# Designing an antibody against a LAGLIDADG homing endonuclease domain

The starting design was an antibody Fv placed against a largely helical surface of a LAGLIDADG homing endonuclease domain-containing protein from a Hadesarchaea archaeon. All structures and binding outcomes here were predicted by computer, and none was measured.

Target sequence: MYQKERDWILGYLEAKGSFTLNMVRAKDRLYQNPAFFLSQKEREPLLLLRDLTGWGEVRKVGRLYRWEIRRKREVMMLLEFLEGGFRTPTKRRQYEKWKEAVLQWKQRGRS

Starting design: VH: QVQLVQSGPEVKKPGTSMKISCKASGFNVTDYYIQWVRQARGQRLEWIGWIGMLFGLTNYAQKFQERVTITRDMSTSTAYMELSSLRSEDTAVYYCAATGVGLTWLAYWGQGTLVTVSS VL: DIQMTQSPSSLSASVGDRVTITCRASQSTGKGVNWYQQKPGRAPKLLIYASRILASGVPSRFSGSGSGTDFTLTISSLQPEDFATYYCQQNENDLYTFGQGTKLEIK

Residues were numbered sequentially along each chain, not by an antibody convention. The heavy-chain CDR-H2 loop lay against target Arg73 to Glu83, while CDR-H3 reached from target Glu80 and Phe81 across to Tyr2, Glu5 and Leu52. The light chain met the target's N-terminus, the stretch from Arg50 to Gly54, and the region around Arg71. Each round was built on and compared with the best design so far, called the reference.

## 1. Light-chain Y49D

Light-chain Y49D greatly reduced predicted binding. This framework tyrosine had packed against target Met1, Glu5 and Leu52 and hydrogen-bonded to Glu5. The variant could not be placed reliably, but losing the ring and bringing a negative charge near Glu5 were plausible causes.

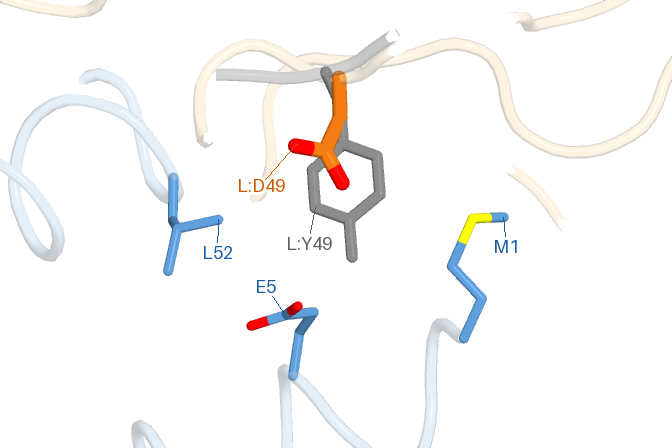
Light-chain Y49D, overlaid on the earlier pose near target Met1, Glu5 and Leu52, with the old side chain gray, the new one orange and target residues blue. The close-ups each come from a single predicted structure, whose polar contacts are dashed; the text counts only contacts that most of the models share.

## 2. Heavy-chain V101S

With heavy-chain V101S, the design was predicted to bind far more weakly. The CDR-H3 valine had rested on target Glu80 and Phe81. No dependable pose emerged with serine, which was perhaps too small to fill that space.

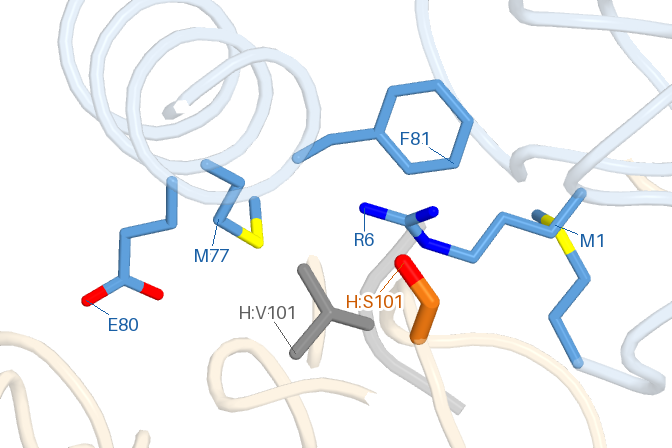
Heavy-chain V101S near target Met77, Glu80 and Phe81.

## 3. Light-chain Y49S and A50F

Together, light-chain Y49S and A50F were expected to hurt binding. Ser49 kept none of the tyrosine's contacts in any stable way. In CDR-L2, Phe50 reached target Leu48 and Leu52 as well as Asp51, which the alanine had already touched. Light-chain Lys31 lost its salt bridge to target Glu74. The new ring apparently could not offset these losses.

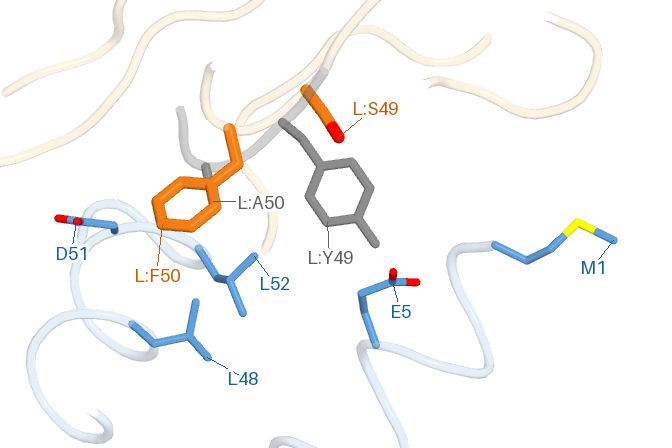
Light-chain Y49S and A50F near target Glu5, Leu48, Asp51 and Leu52.

## 4. Heavy-chain W105F

Heavy-chain W105F improved predicted binding and became the reference. The CDR-H3 tryptophan had leaned on target Glu5 and Leu52, whereas phenylalanine packed against Tyr2. Heavy-chain Asp31, Tyr32 and Leu103 gave up contacts with Tyr2, while Asp31 gained a salt bridge to target Arg6 and Leu103 packed against that arginine. The smaller ring may have let the target's N-terminal segment settle more favorably.

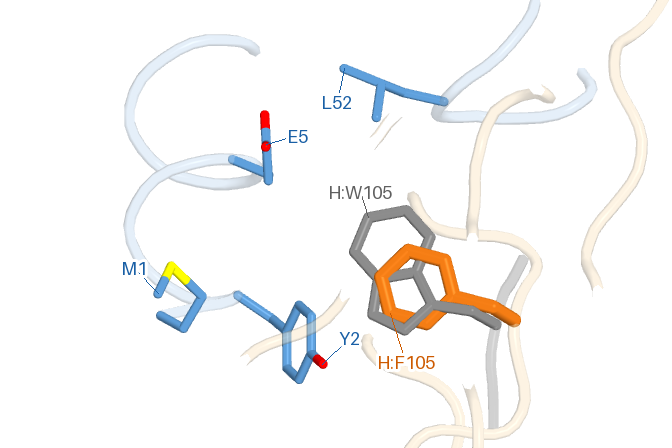
Heavy-chain W105F near target Met1, Tyr2, Glu5 and Leu52.

## 5. Heavy-chain L54Y and F105I

Predicted binding was much weaker with heavy-chain L54Y and F105I. In CDR-H2, Tyr54 retained the leucine's packing on target Glu83 and traded packing on Glu80 for a backbone hydrogen bond. Ile105 only grazed target Tyr2, and light-chain Ser56 lost its hydrogen bond to that residue. Loss of ring-to-ring packing was a reasonable explanation, although neither replacement was tested alone.

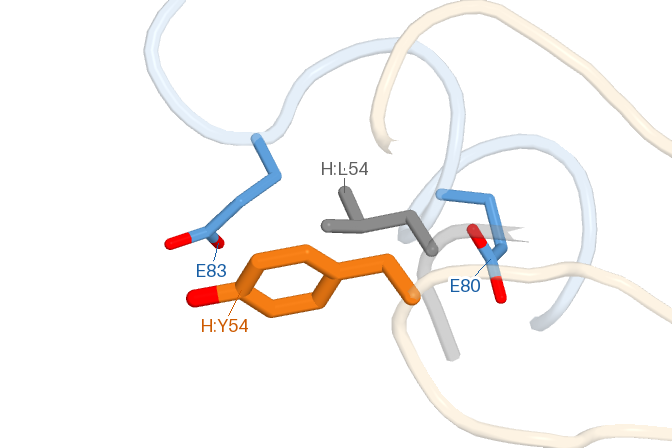
Heavy-chain L54Y beside target Glu80 and Glu83.

## 6. Light-chain S56G

Light-chain S56G left predicted binding essentially unchanged, and the reference stood. The CDR-L2 serine had touched target Met1 and hydrogen-bonded to Tyr2 through its own backbone. Glycine preserved that bond, suggesting that the side chain contributed little.

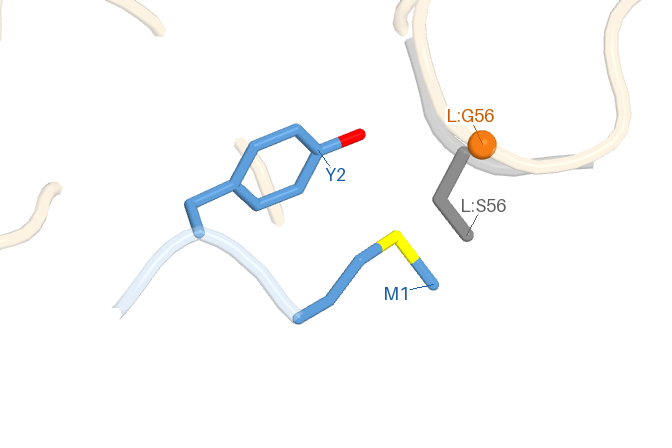
Light-chain S56G beside target Met1 and Tyr2.

## 7. Heavy-chain V101D

Heavy-chain V101D was expected to hurt binding severely. No credible pose was found, so the cause could only be inferred: where valine had packed on target Glu80 and Phe81, aspartate would have set a carboxylate beside another acid and a nonpolar ring.

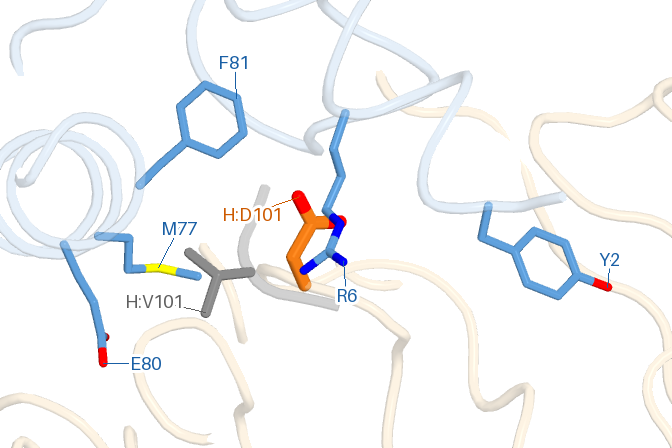
Heavy-chain V101D, overlaid on the earlier pose near target Arg6, Glu80 and Phe81.

## 8. Light-chain S56W

After light-chain S56W, predicted binding was about the same, so the replacement was not kept. Tryptophan made the same contacts as serine with target Met1 and Tyr2, and light-chain Arg52 gained a salt bridge to target Glu44 without evident benefit. Position 56 thus tolerated both the smallest and the largest residue.

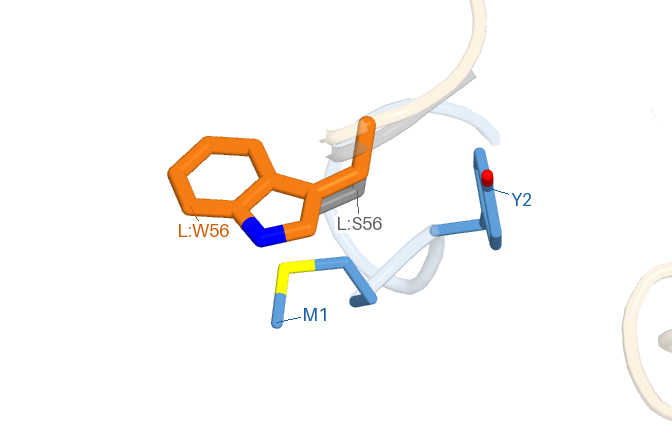
Light-chain S56W beside target Met1 and Tyr2.

## 9. Heavy-chain G102K

Heavy-chain G102K reduced predicted binding. The CDR-H3 glycine had sat at the edge of contact with target Ile9, Leu52, Thr53, Trp55 and Phe81, while lysine only brushed Trp55. Its neighbors shifted, with heavy-chain Val101 leaving target Glu80 and Leu103 leaving Arg6. A long, charged side chain probably fitted poorly in this mostly nonpolar spot.

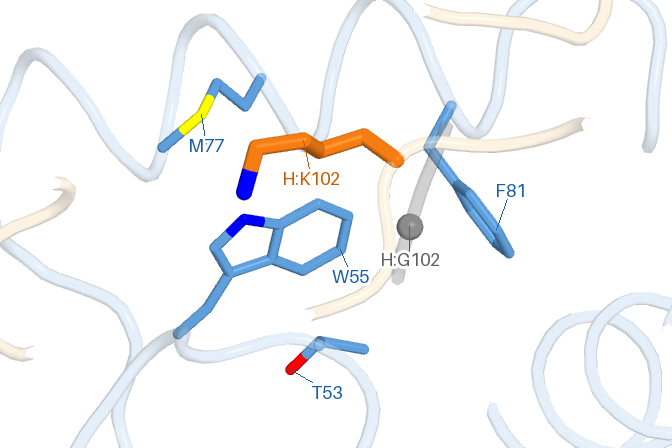
Heavy-chain G102K near target Thr53, Trp55, Met77 and Phe81.

## 10. Heavy-chain G52N and G102Y

The combination of heavy-chain G52N and G102Y was predicted to bind much more weakly. Both glycines had made only marginal contact, Gly52 from CDR-H2 with target Glu80, and the variant had no trustworthy pose. Added bulk at either site may have prevented a close approach.

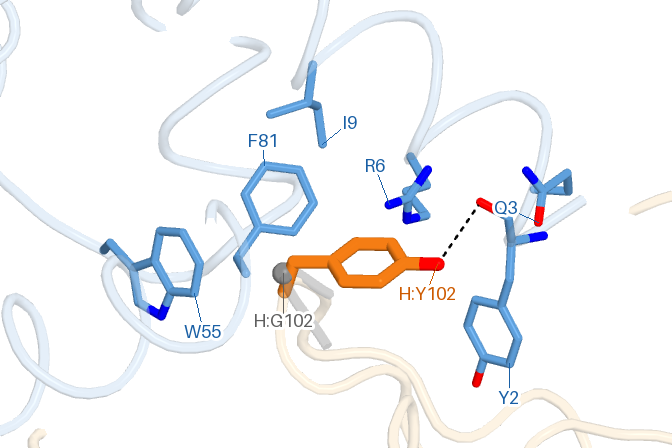
Heavy-chain G102Y near target Arg6, Ile9, Trp55 and Phe81.

## 11. Heavy-chain F55L and light-chain Y49R

Predicted binding fell sharply with heavy-chain F55L and light-chain Y49R. In CDR-H2, Leu55 held on to target Glu80 but lost the phenylalanine's packing on Leu79 and Glu83. Arg49 formed a salt bridge with target Glu5 but lost the tyrosine's packing on Tyr2 and Leu52. The charge pair seemed a poor exchange for the aromatic surfaces, though the two effects could not be separated.

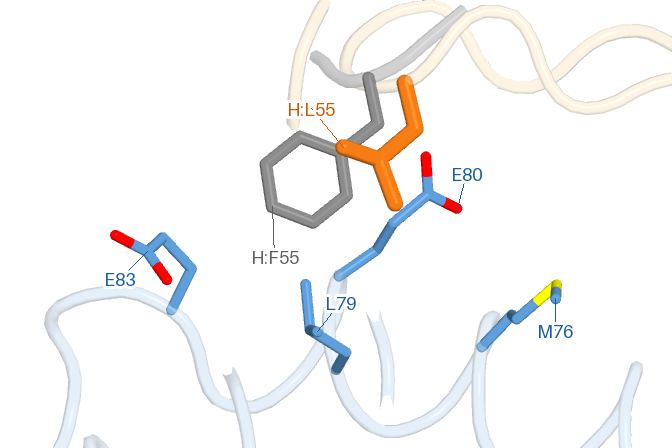
Heavy-chain F55L near target Met76, Leu79, Glu80 and Glu83.

## 12. Light-chain R52A

Light-chain R52A made no real difference to predicted binding and was not carried forward. The CDR-L2 arginine had formed a salt bridge with target Asp51, and alanine made no lasting contact. Salt bridges often yield little net gain, because both charges also interact well with water.

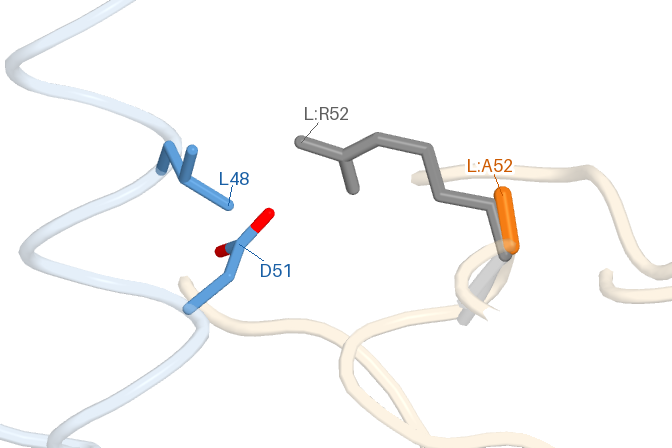
Light-chain R52A near target Leu48 and Asp51.

## 13. Heavy-chain F55W and V101Q

Predicted binding was stronger with heavy-chain F55W and V101Q, and both entered the reference. Trp55 kept the phenylalanine's contacts with target Leu79, Glu80 and Glu83 and extended to Met76 and Lys99. Gln101 packed on target Glu80 and Phe81, as valine had, and added a backbone hydrogen bond to Arg6. Heavy-chain Tyr33 and Leu57 also gained packing on Glu80.

Either replacement, or both, could have been responsible. Glutamine showed that position 101 could accept a polar residue, perhaps because it was neutral and long enough to pack.

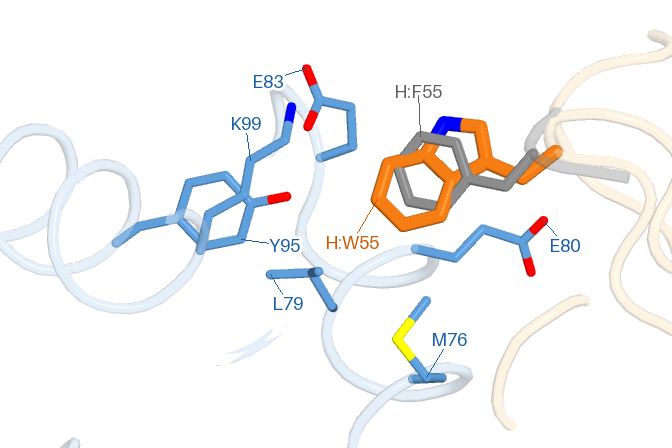
Heavy-chain F55W near target Met76, Leu79, Glu80, Glu83 and Lys99.

## 14. Heavy-chain L103M and light-chain D94Y

Pairing heavy-chain L103M with light-chain D94Y reduced predicted binding drastically. Leu103 had packed on target Arg6 and Leu52. Asp94, in CDR-L3, had formed a salt bridge with target Arg71 and touched Arg73, despite lying near the negative Glu74. Without a reliable pose, the contacts could not show which loss mattered.

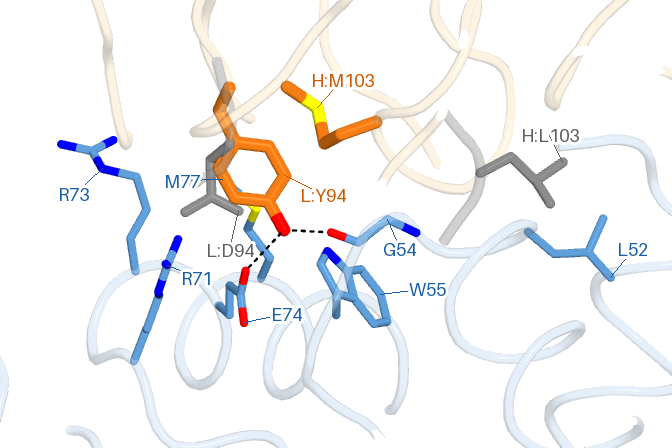
Heavy-chain L103M and light-chain D94Y near target Leu52, Arg71, Arg73 and Glu74.

## 15. Heavy-chain L103F and T104V

With heavy-chain L103F and T104V in CDR-H3, predicted binding was weaker. Phe103 added target Glu5 and Ile9 to the leucine's partners. Val104 kept the threonine's backbone hydrogen bond with target Leu52 and its packing on Thr53, and also reached Gly54. The contacts did not explain the decline, a reminder that more contact need not mean a better fit.

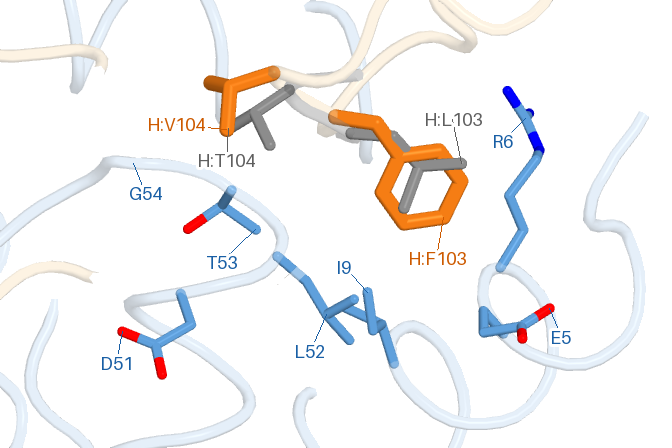
Heavy-chain L103F and T104V near target Glu5, Arg6, Ile9, Leu52, Thr53 and Gly54.

## 16. Heavy-chain Y32F and light-chain G32D

Heavy-chain Y32F with light-chain G32D was expected to hurt binding badly. The CDR-H1 ring switched from target Met1 to Tyr2. In CDR-L1, the glycine's backbone hydrogen bond to target Asp51 gave way to an aspartate pressed against that same acid. Repulsion was a likely contributor, though not an isolated one, and heavy-chain Trp55 and Leu57 also lost packing.

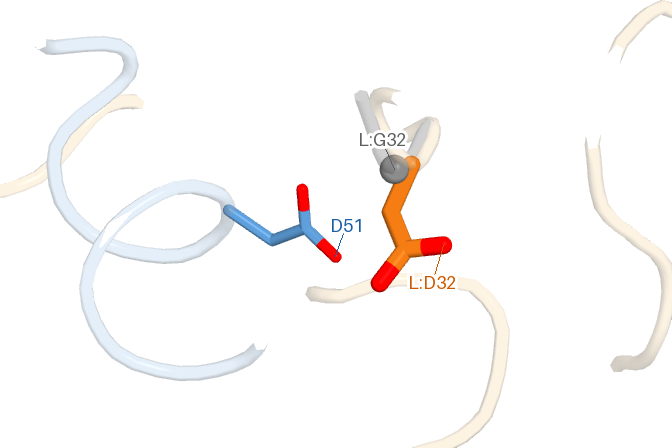
Light-chain G32D beside target Asp51.

## 17. Heavy-chain W55K and light-chain N93E

A design carrying heavy-chain W55K and light-chain N93E was predicted to bind far more weakly. Of the tryptophan's partners, Lys55 kept only target Glu80. In CDR-L3, Glu93 added a salt bridge to the asparagine's packing on target Arg71, while heavy-chain Asp31 lost its bridge to target Arg6. The new charges apparently could not make up for the lost contacts.

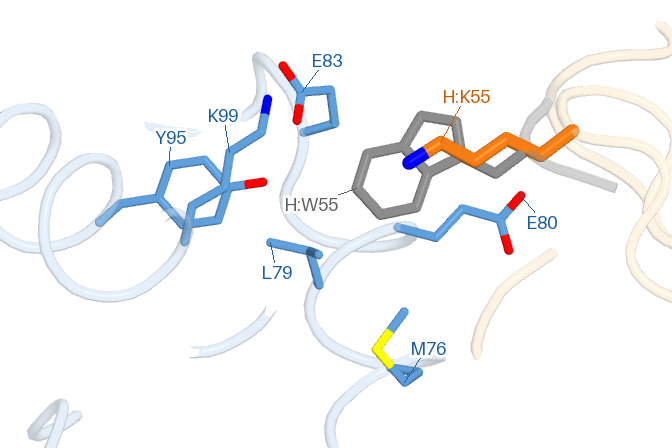
Heavy-chain W55K near target Met76, Leu79, Glu80, Glu83 and Lys99.

## 18. Heavy-chain Y32A and W55Y

Heavy-chain Y32A and W55Y together greatly reduced predicted binding. Ala32 no longer reached target Met1. Tyr55 stayed on target Leu79 and Glu80 and hydrogen-bonded to Glu83, but lost Met76 and Lys99. Reduced packing at either position could have accounted for the result.

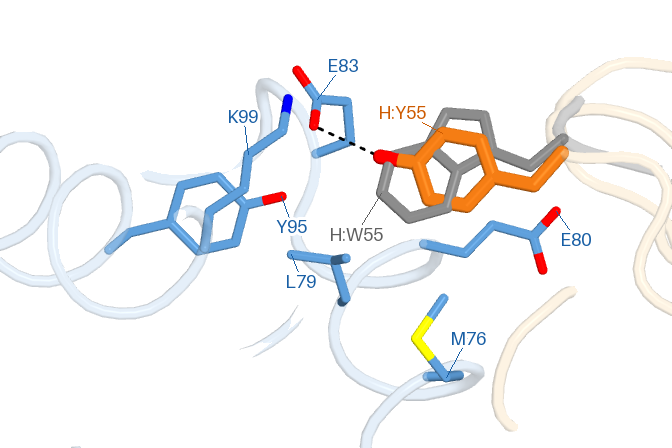
Heavy-chain W55Y near target Met76, Leu79, Glu80, Glu83 and Lys99.

## The final design and what the target favored

The best design came from round 13 and carried heavy-chain F55W, V101Q and W105F. It had a confidently modelled interface and was predicted to bind much more tightly than the start.

Final design: VH: QVQLVQSGPEVKKPGTSMKISCKASGFNVTDYYIQWVRQARGQRLEWIGWIGMLWGLTNYAQKFQERVTITRDMSTSTAYMELSSLRSEDTAVYYCAATGQGLTFLAYWGQGTLVTVSS VL: DIQMTQSPSSLSASVGDRVTITCRASQSTGKGVNWYQQKPGRAPKLLIYASRILASGVPSRFSGSGSGTDFTLTISSLQPEDFATYYCQQNENDLYTFGQGTKLEIK

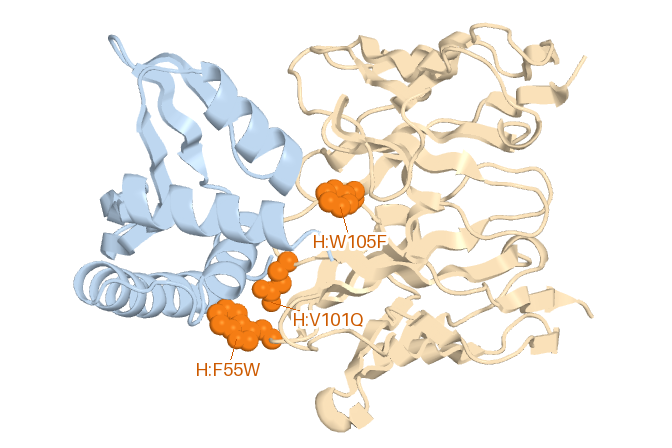
The final complex, with the target pale blue, the binder pale orange and the side chains that differ from the start as orange spheres.

The predictions favored aromatic packing at both ends of the site. Near the target's N-terminus, this meant phenylalanine at heavy-chain 105 against Tyr2, and tyrosine at light-chain 49 against Tyr2, Glu5 and Leu52. Around target Met76 to Glu83, it meant tryptophan at heavy-chain 55, alongside a neutral residue at heavy-chain 101 long enough to cover Glu80 and Phe81. Tryptophan and glutamine were tested there only as a pair.

Between these ends, the predictions favored keeping heavy-chain Gly102, and gave no support for changing heavy-chain Leu103 or Thr104. Light-chain 56 tolerated very different side chains, and light-chain Arg52 appeared dispensable. The modelled results argued against placing acids beside target Glu5, Asp51 or Glu80, adding bulk at closely placed glycines, and giving up aromatic packing in exchange for a salt bridge.